The target was a YlbF family regulator from Clostridia. Its binding site was a helical surface on which methionine, leucine and aromatic side chains lay among charged and polar ones.

Target sequence: MDILNKAQELADALEKSDELRNLREAEKTMQSDKQAMKLMNDFRVKQLEVYNMQVAGEEPSDQLTEELDQLREKLQENLFIMDYLSAQEKVGKILEQINNIISQVLHGDSCNGNSCASCSGCN

Starting design, a 63-residue minibinder: SRREVIRFRIEQALRAVRGEGGEEGERARRAYRRLIEELDRADDDDVDEVYFEFQLVFFFFNR

Predicted structure:
Amino acid sequence: MDILNKAQELADALEKSDELRNLREAEKTMQSDKQAMKLMNDFRVKQLEVYNMQVAGEEPSDQLTEELDQLREKLQENLFIMDYLSAQEKVGKILEQINNIISQVLHGDSCNGNSCASCSGCN
Amino acid sequence: SRREVIRFRIEQALRAVRGEGGEEGERARRAYRRLIEELDRADDDDVDEVYFEFQLVFFFFNR
């Protein structure tokens, strides 16, 4: 009961954090921009092509690989996409720090984010 | 190290979609496993390219 109350307090703090708010705002801004979403959807289409080849037991062709590289460059030039990805990384760092704190309690030492930090709890 | 941080984040995302059914779940799991393989083969200077791709895949599967 008390541990669950503390967990709820942590969740409330995360919900109010600048990092999560910035992520949500960056995602909303990116999703409202037609060029950003076209690039993201083009990437999704290429990933589906790679998936279909993997299921068929094939490797992506040199042409598909080059197309993905060219698309990656265009994505990296889009400020809305890059702002979203930067915000995503900041939230990821907070979650990693939380996981490290919990893992230290469970394992007596940090099996930190440099590997599967909660290996016994990875399931 | 940067490589280990990136690996942890990909593995955490893979865990989160472990039970997802259907074609979408299989696509997510296969994408993350391929990213781990690419990360393990990448030079230290190239690991952030793998991370960039992971972040995009994460948007579509785990956001």

The binder's third helix laid Phe52, Leu56, Phe59 and Phe60 across a nonpolar patch that included target Met40, Phe43 and Leu85. Its second helix met the target around Tyr51, and its first faced target Glu89 and Glu96. All structures, and all verdicts on whether a swap helped binding, were computed rather than measured. Each mutant was built on and compared with the best design so far, called the reference.

## Mutant 1: V5E

The binder with V5E was a weaker predicted hit than the reference, here the starting design. Binder Val5, in the first helix, only grazed target Glu96, as did the glutamate that replaced it. Bringing two acidic side chains together was probably unfavorable. Elsewhere, the salt bridge from binder Glu24 to target Arg44 was lost, and the swap was dropped.

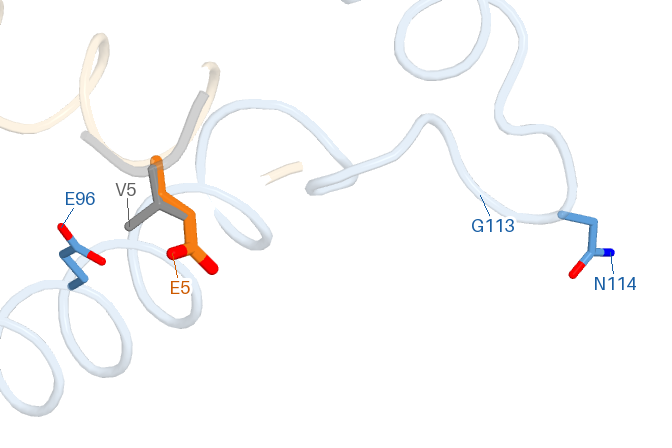
V5E near target Glu96, with the old side chain in gray, the new one in orange and target residues in blue. Each close-up shows one of several predicted models, with close polar atoms joined by dashes; some don't hold up in repeat predictions, and the text doesn't count them.

## Mutant 2: R27G+E53F

What R27G+E53F did, in the prediction, was reduce binding. Binder Arg27, in the second helix, had rested against target Leu48 and Tyr51, whereas glycine made no lasting contact. In the third helix, binder Phe53 still touched target Phe43 and Arg72 but could not reproduce the glutamate's salt bridge to that arginine. Either loss, or glycine's tendency to loosen a helix, could have been responsible, and neither swap was kept.

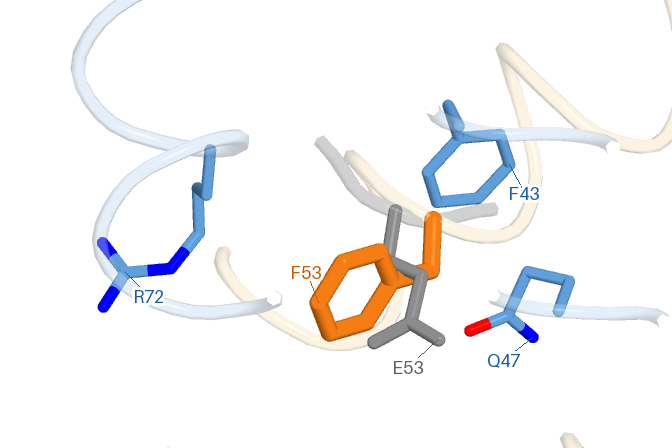
E53F beside target Phe43, Gln47 and Arg72.

## Mutant 3: R30S+F61Y

Upon R30S+F61Y, the complex with the target was predicted to form more readily. Binder Arg30, in the second helix, had lain against target Tyr51 and Gln54. Serine kept the tyrosine contact and hydrogen-bonded to Gln54, suggesting that a short polar side chain suited this spot. Near the binder's C-terminus, Tyr61 brushed target Arg44, where Phe61 had had no steady partner.

Target Glu89 also gained a salt bridge from binder Arg9 and a hydrogen bond from binder Tyr51. The two swaps' contributions could not be separated, and both passed into the new reference.

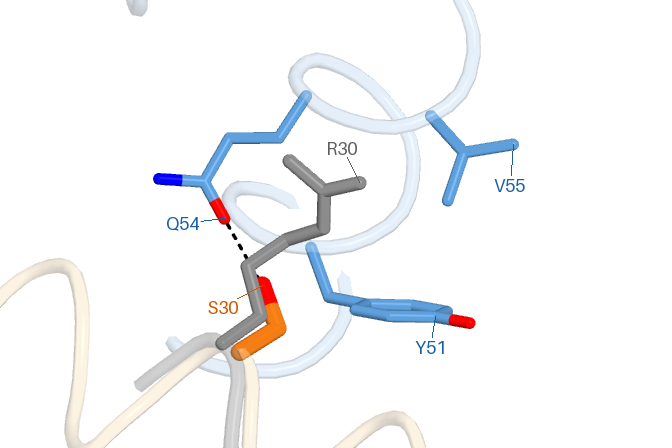
R30S beside target Tyr51, Gln54 and Val55.

## Mutant 4: F52L+Y61L

With F52L+Y61L introduced, the binder's predicted affinity for the target fell. Binder Phe52 had spanned target Arg72, Leu75, Gln76, Met82 and Leu85, but leucine reached only Arg72 and Leu85. Binder Leu61 lost the faint contact with target Arg44, and the binder shifted on the target. Poorer filling of the broad surface under the phenyl ring was a plausible cause, although F52L was not tested alone. The reference stood.

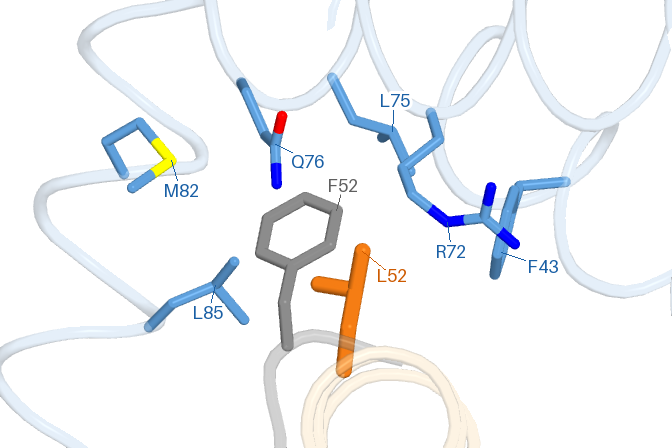
F52L among target Arg72, Leu75, Gln76, Met82 and Leu85.

## Mutant 5: R34A+F52D

The binder with R34A+F52D was a far weaker predicted hit than the reference and was discarded. Binder Asp52 retained only a glancing contact with target Gln76, and Ala34, in the second helix, gave up the arginine's packing against target Val50. Replacing an aromatic ring with a small charged group beside target Leu75, Met82 and Leu85 probably sacrificed much hydrophobic burial, though both swaps may have contributed.

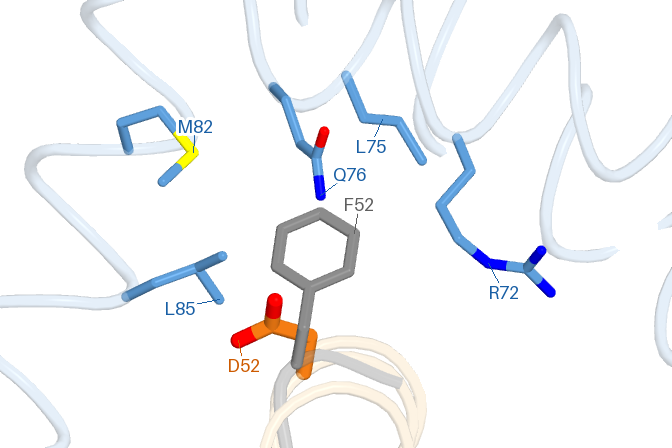
F52D among target Arg72, Leu75, Gln76, Met82 and Leu85.

## Mutant 6: Q55N+F60L

What Q55N+F60L did, in essence, was leave predicted binding as it was. Binder Gln55, in the third helix, had packed against target Leu85 and Gln88, hydrogen-bonding to Gln88 and to the Leu85 backbone. The shorter asparagine kept only a hydrogen bond to Gln88. Meanwhile, binder Leu60 touched target Phe43, Arg44 and Gln47, where phenylalanine had touched Met40 and Arg44. The swaps might have been neutral or might have offset each other, and the reference was unchanged.

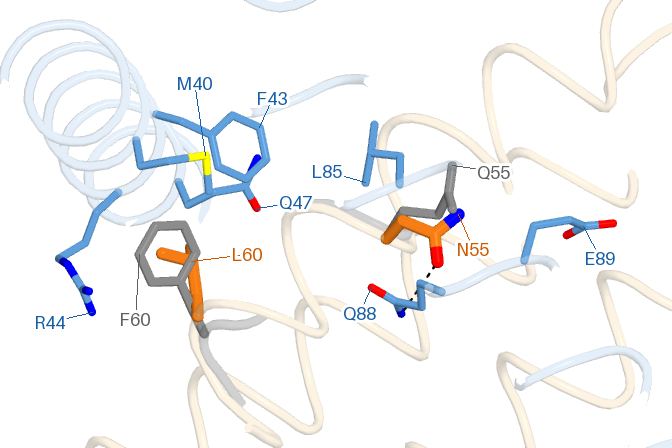
F60L and Q55N with target Met40, Phe43, Arg44, Gln47, Leu85 and Gln88.

## Mutant 7: F60L

Upon F60L alone, the modelled complex formed more readily, and this mutant became the reference. Binder Leu60 again exchanged target Met40 for Phe43 and Gln47 while staying against Arg44. The branched aliphatic side chain apparently fitted this stretch of target helix better than a flat ring. By inference, Q55N had cancelled this benefit in the preceding mutant.

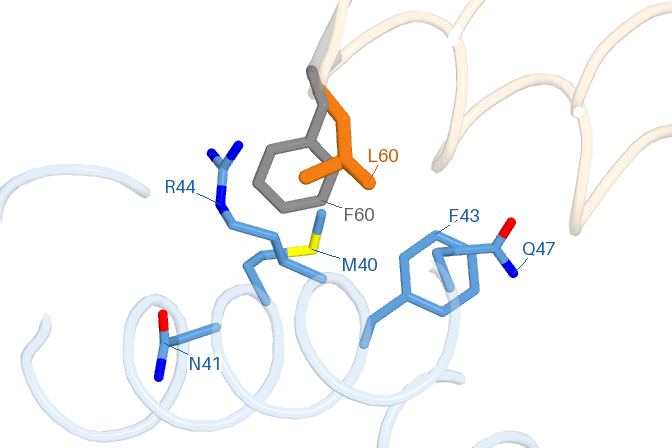
F60L beside target Met40, Phe43, Arg44 and Gln47.

## Mutant 8: Q55R+L56I

With Q55R+L56I introduced, the computed affinity fell sharply, and the pair was rejected. Binder Arg55 preserved the packing and backbone hydrogen bond with target Leu85 but no longer engaged Gln88. Binder Ile56 touched target Met40, Phe43 and Leu85, just as leucine had. The contacts thus pointed to the loss of the glutamine amide, without excluding a cost from isoleucine's different shape.

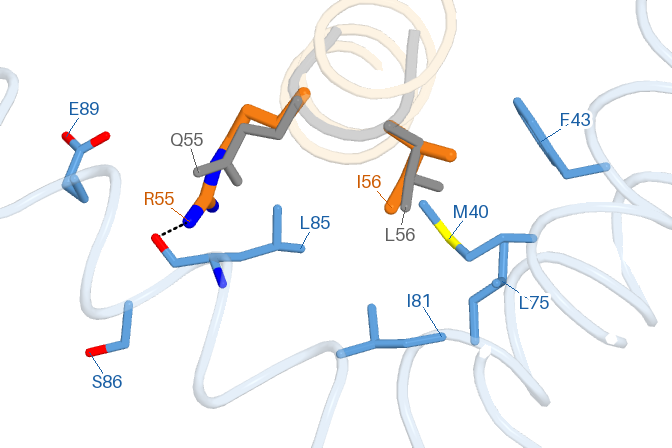
L56I and Q55R with target Met40, Phe43, Leu85 and Glu89.

## Mutant 9: R9D

The binder with R9D was a weaker predicted hit than the reference. Binder Arg9, in the first helix, had formed salt bridges with target Glu89 and Glu96 and lain against Gly92. Aspartate held no stable contact, presumably being too short and of the wrong charge for this acidic area. A new hydrogen bond from binder Arg34 to target Gln54 did not compensate, so Arg9 stayed.

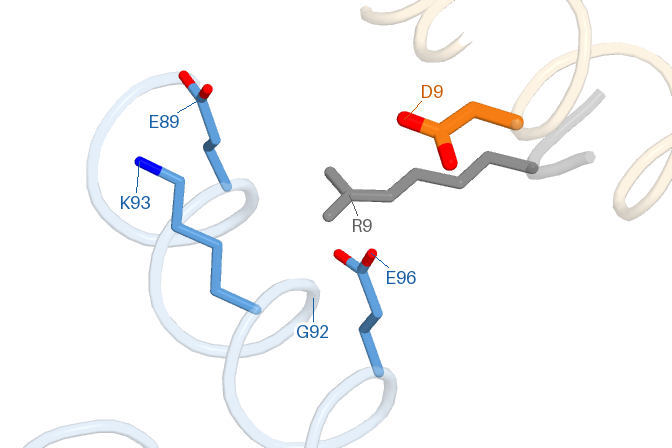
R9D facing target Glu89, Gly92, Lys93 and Glu96.

## Mutant 10: Q55A

The predicted effect of Q55A was to reduce binding. Binder Ala55 still touched target Leu85, but a methyl group could neither hydrogen-bond to that residue's backbone nor reach Gln88. The salt bridge from binder Arg9 to target Glu96 also disappeared. This single swap supported a role for the glutamine's polar tip, and Gln55 was retained.

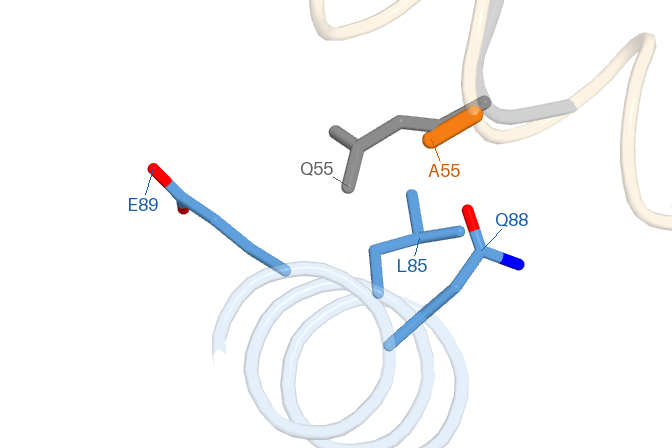
Q55A beside target Leu85, Gln88 and Glu89.

## Mutant 11: E4G+V5E+Q12E+L56I

Upon E4G+V5E+Q12E+L56I, the complex was expected to form far less readily. In the binder's first helix, Gly4 lost the glutamate's packing against target Cys116, while position 12 remained without a partner. Binder Glu5 gained a salt bridge to target Lys93 but sat close to the like-charged Glu96.

Binder Ile56 kept leucine's partners, yet its neighbors Val57 and Leu60 both came away from target Phe43. Charge repulsion, a loosened helix and disturbed packing may all have contributed, and none of the swaps was adopted.

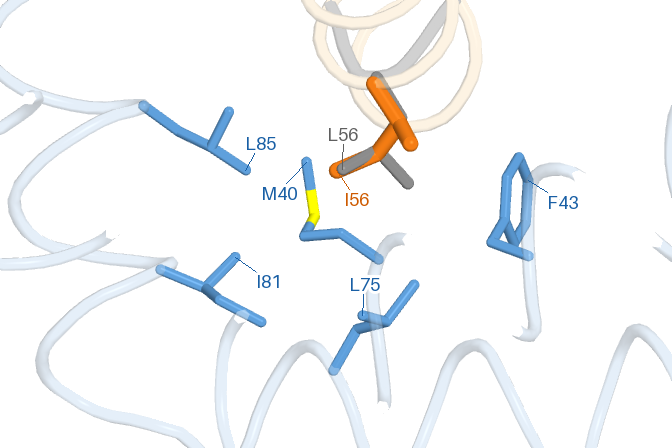
L56I among target Met40, Phe43, Leu75, Ile81 and Leu85.

## Mutant 12: E23N+L60E

With E23N+L60E introduced, the predicted affinity fell steeply. Binder Glu60 formed a salt bridge with target Arg44 but abandoned leucine's packing against Phe43 and Gln47. In the second helix, binder Asn23 lost contact with target Tyr51. The binder also moved, pulling its Arg27 off target Leu48 and Tyr51. The new ion pair seemed a poor exchange for so much packing, and the reference stood.

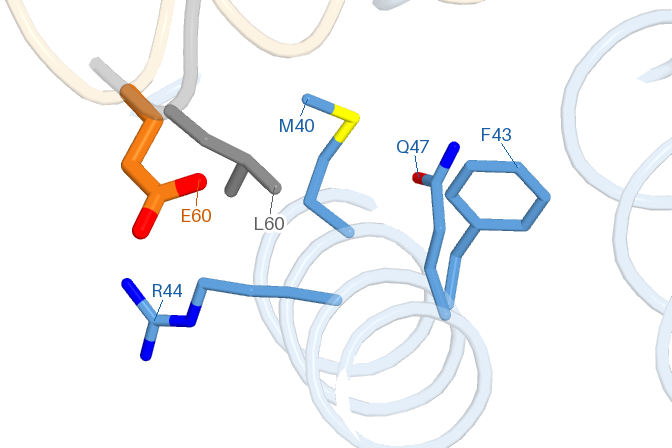
L60E beside target Met40, Phe43, Arg44 and Gln47.

## Mutant 13: F8L

The binder with F8L was a predicted hit comparable to the reference. Binder Phe8, in the first helix, had only skimmed target Asn99, and leucine made no persistent contact. Target Gln88 lost packing from binder Gln55 but gained it from Phe58. The ring at position 8 appeared to add little, and the swap was not taken forward.

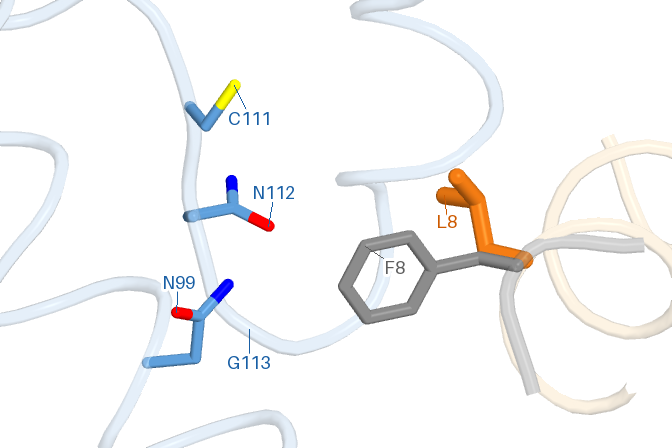
F8L near target Asn99, Cys111, Asn112 and Gly113.

## Mutant 14: E24V+Q55H

What E24V+Q55H did was reduce computed binding. Binder His55 packed against target Leu85 and Gln88 and hydrogen-bonded to the latter, but missed the bond to the Leu85 backbone. The rigid ring was probably an incomplete substitute for glutamine's flexible amide. In the second helix, binder Val24 also lost the glutamate's marginal contact with target Arg44. Both swaps were set aside.

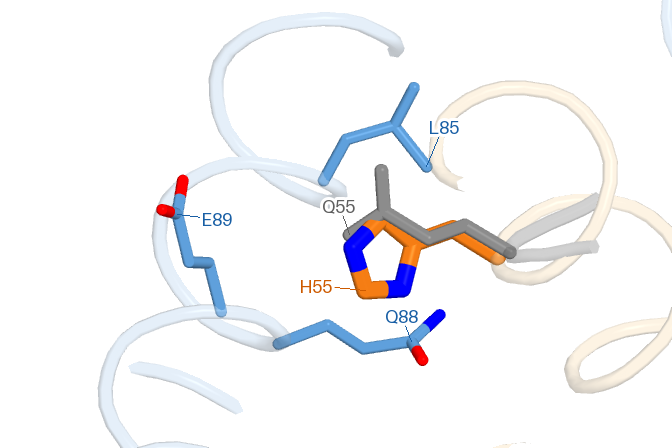
Q55H beside target Leu85, Gln88 and Glu89.

## Mutant 15: E49D

Upon E49D, the modelled complex formed about as readily as before. Binder Glu49, in the third helix, had no consistent target contact, and aspartate only just reached target Arg72. Shortening a peripheral side chain while keeping its charge seemed to matter little, so the reference was retained.

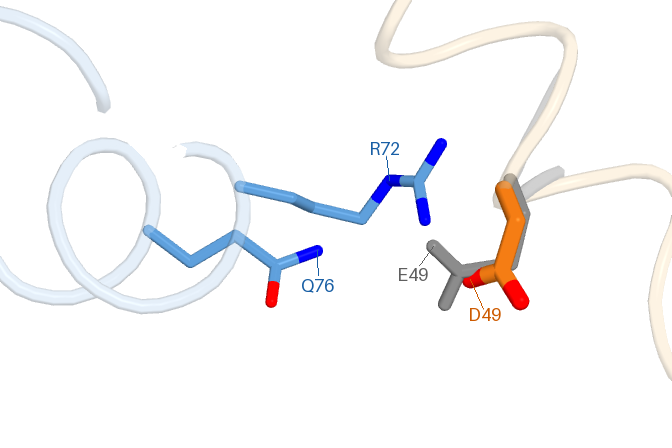
E49D near target Arg72 and Gln76.

## Mutant 16: R3L+S30Q

With R3L+S30Q introduced, the expected affinity fell, and neither swap was kept. Binder position 3, in the first helix, had no steady target contact with either residue. Binder Gln30 reproduced serine's contacts with target Tyr51 and Gln54 and added packing against Gln54, so the local contacts did not explain the decline. Farther away, binder Gln55 lost its hold on target Gln88, suggesting an indirect effect.

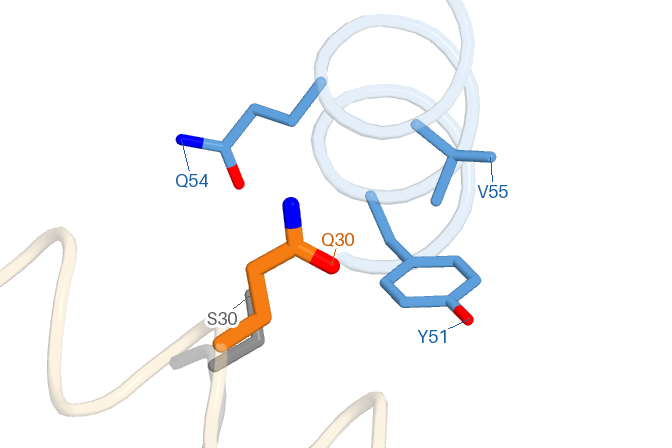
S30Q beside target Tyr51, Gln54 and Val55.

## Mutant 17: R27V+Y51N+L56I+F59Y

The binder with R27V+Y51N+L56I+F59Y was a stronger predicted hit than the reference and replaced it. Binder Tyr59 kept the ring's packing against target Glu27, Met30, Met37, Met40 and Tyr84 and added a hydrogen bond to Gln31, as its hydroxyl would allow. The compact binder Val27 held target Leu48 and Tyr51 and also reached Gln47. In the third helix, binder Asn51 kept a hydrogen bond to target Glu89 without tyrosine's packing, and binder Ile56 kept leucine's partners.

Elsewhere, binder Glu26 settled against target Tyr51, while binder Arg9 lost its bridge to target Glu96. No single swap could be credited, but isoleucine at position 56 was evidently tolerated in this combination.

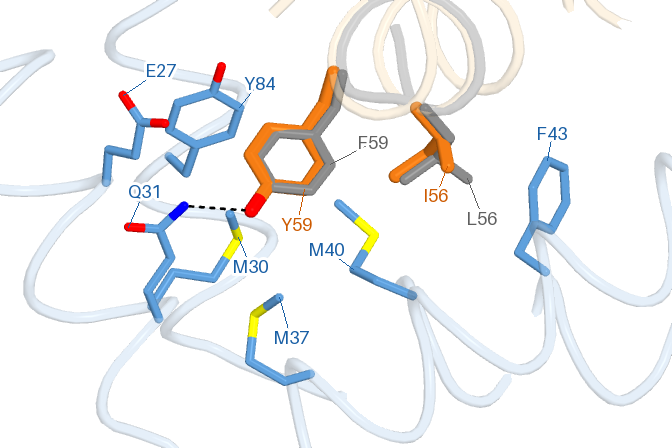
F59Y and L56I with target Glu27, Met30, Gln31, Met37, Met40, Phe43 and Tyr84.

## Final design and favored features

Mutant 17 was the best design overall, with far better predicted binding than the start. It carried R27V+R30S+Y51N+L56I+F59Y+F60L+F61Y.

Final sequence: SRREVIRFRIEQALRAVRGEGGEEGEVARSAYRRLIEELDRADDDDVDEVNFEFQIVFYLYNR

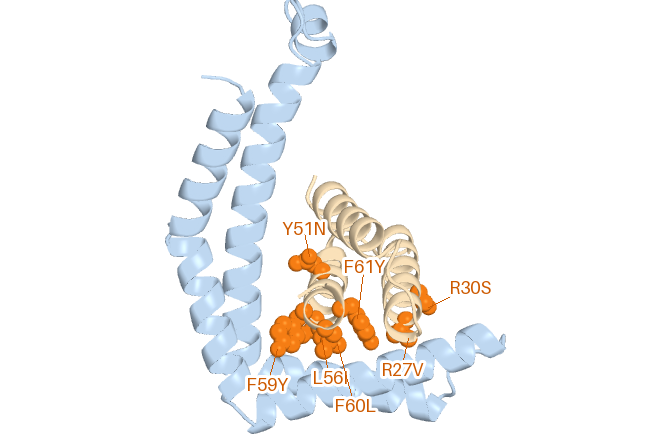
The whole final complex, with the target in pale blue, the binder in pale orange and side chains that differ from the start as orange spheres.

The predictions favored a largely nonpolar third helix on the binder. It offered Phe52 to target Leu75, Met82 and Leu85, leucine or isoleucine at position 56 to target Met40 and Phe43, and an aromatic ring at 59 to the methionine-rich area by target Tyr84. At binder position 60, leucine was preferred to phenylalanine, the only gain traced to a single swap. Binder Gln55 appeared best suited to bond with both target Gln88 and the Leu85 backbone.

Around this core, the predictions favored binder Arg9 opposite target Glu89. Less certainly, because these positions changed only in combinations, they favored binder Glu53 opposite target Arg72, and compact Val27 and Ser30 beside target Tyr51. They argued against acidic residues at binder positions 5 and 9 and against shortening Gln55. Combined swaps also suggested avoiding glycine in the helices, smaller side chains at 52, arginine or histidine at 55, and negative charge in place of nonpolar packing at 52 or 60.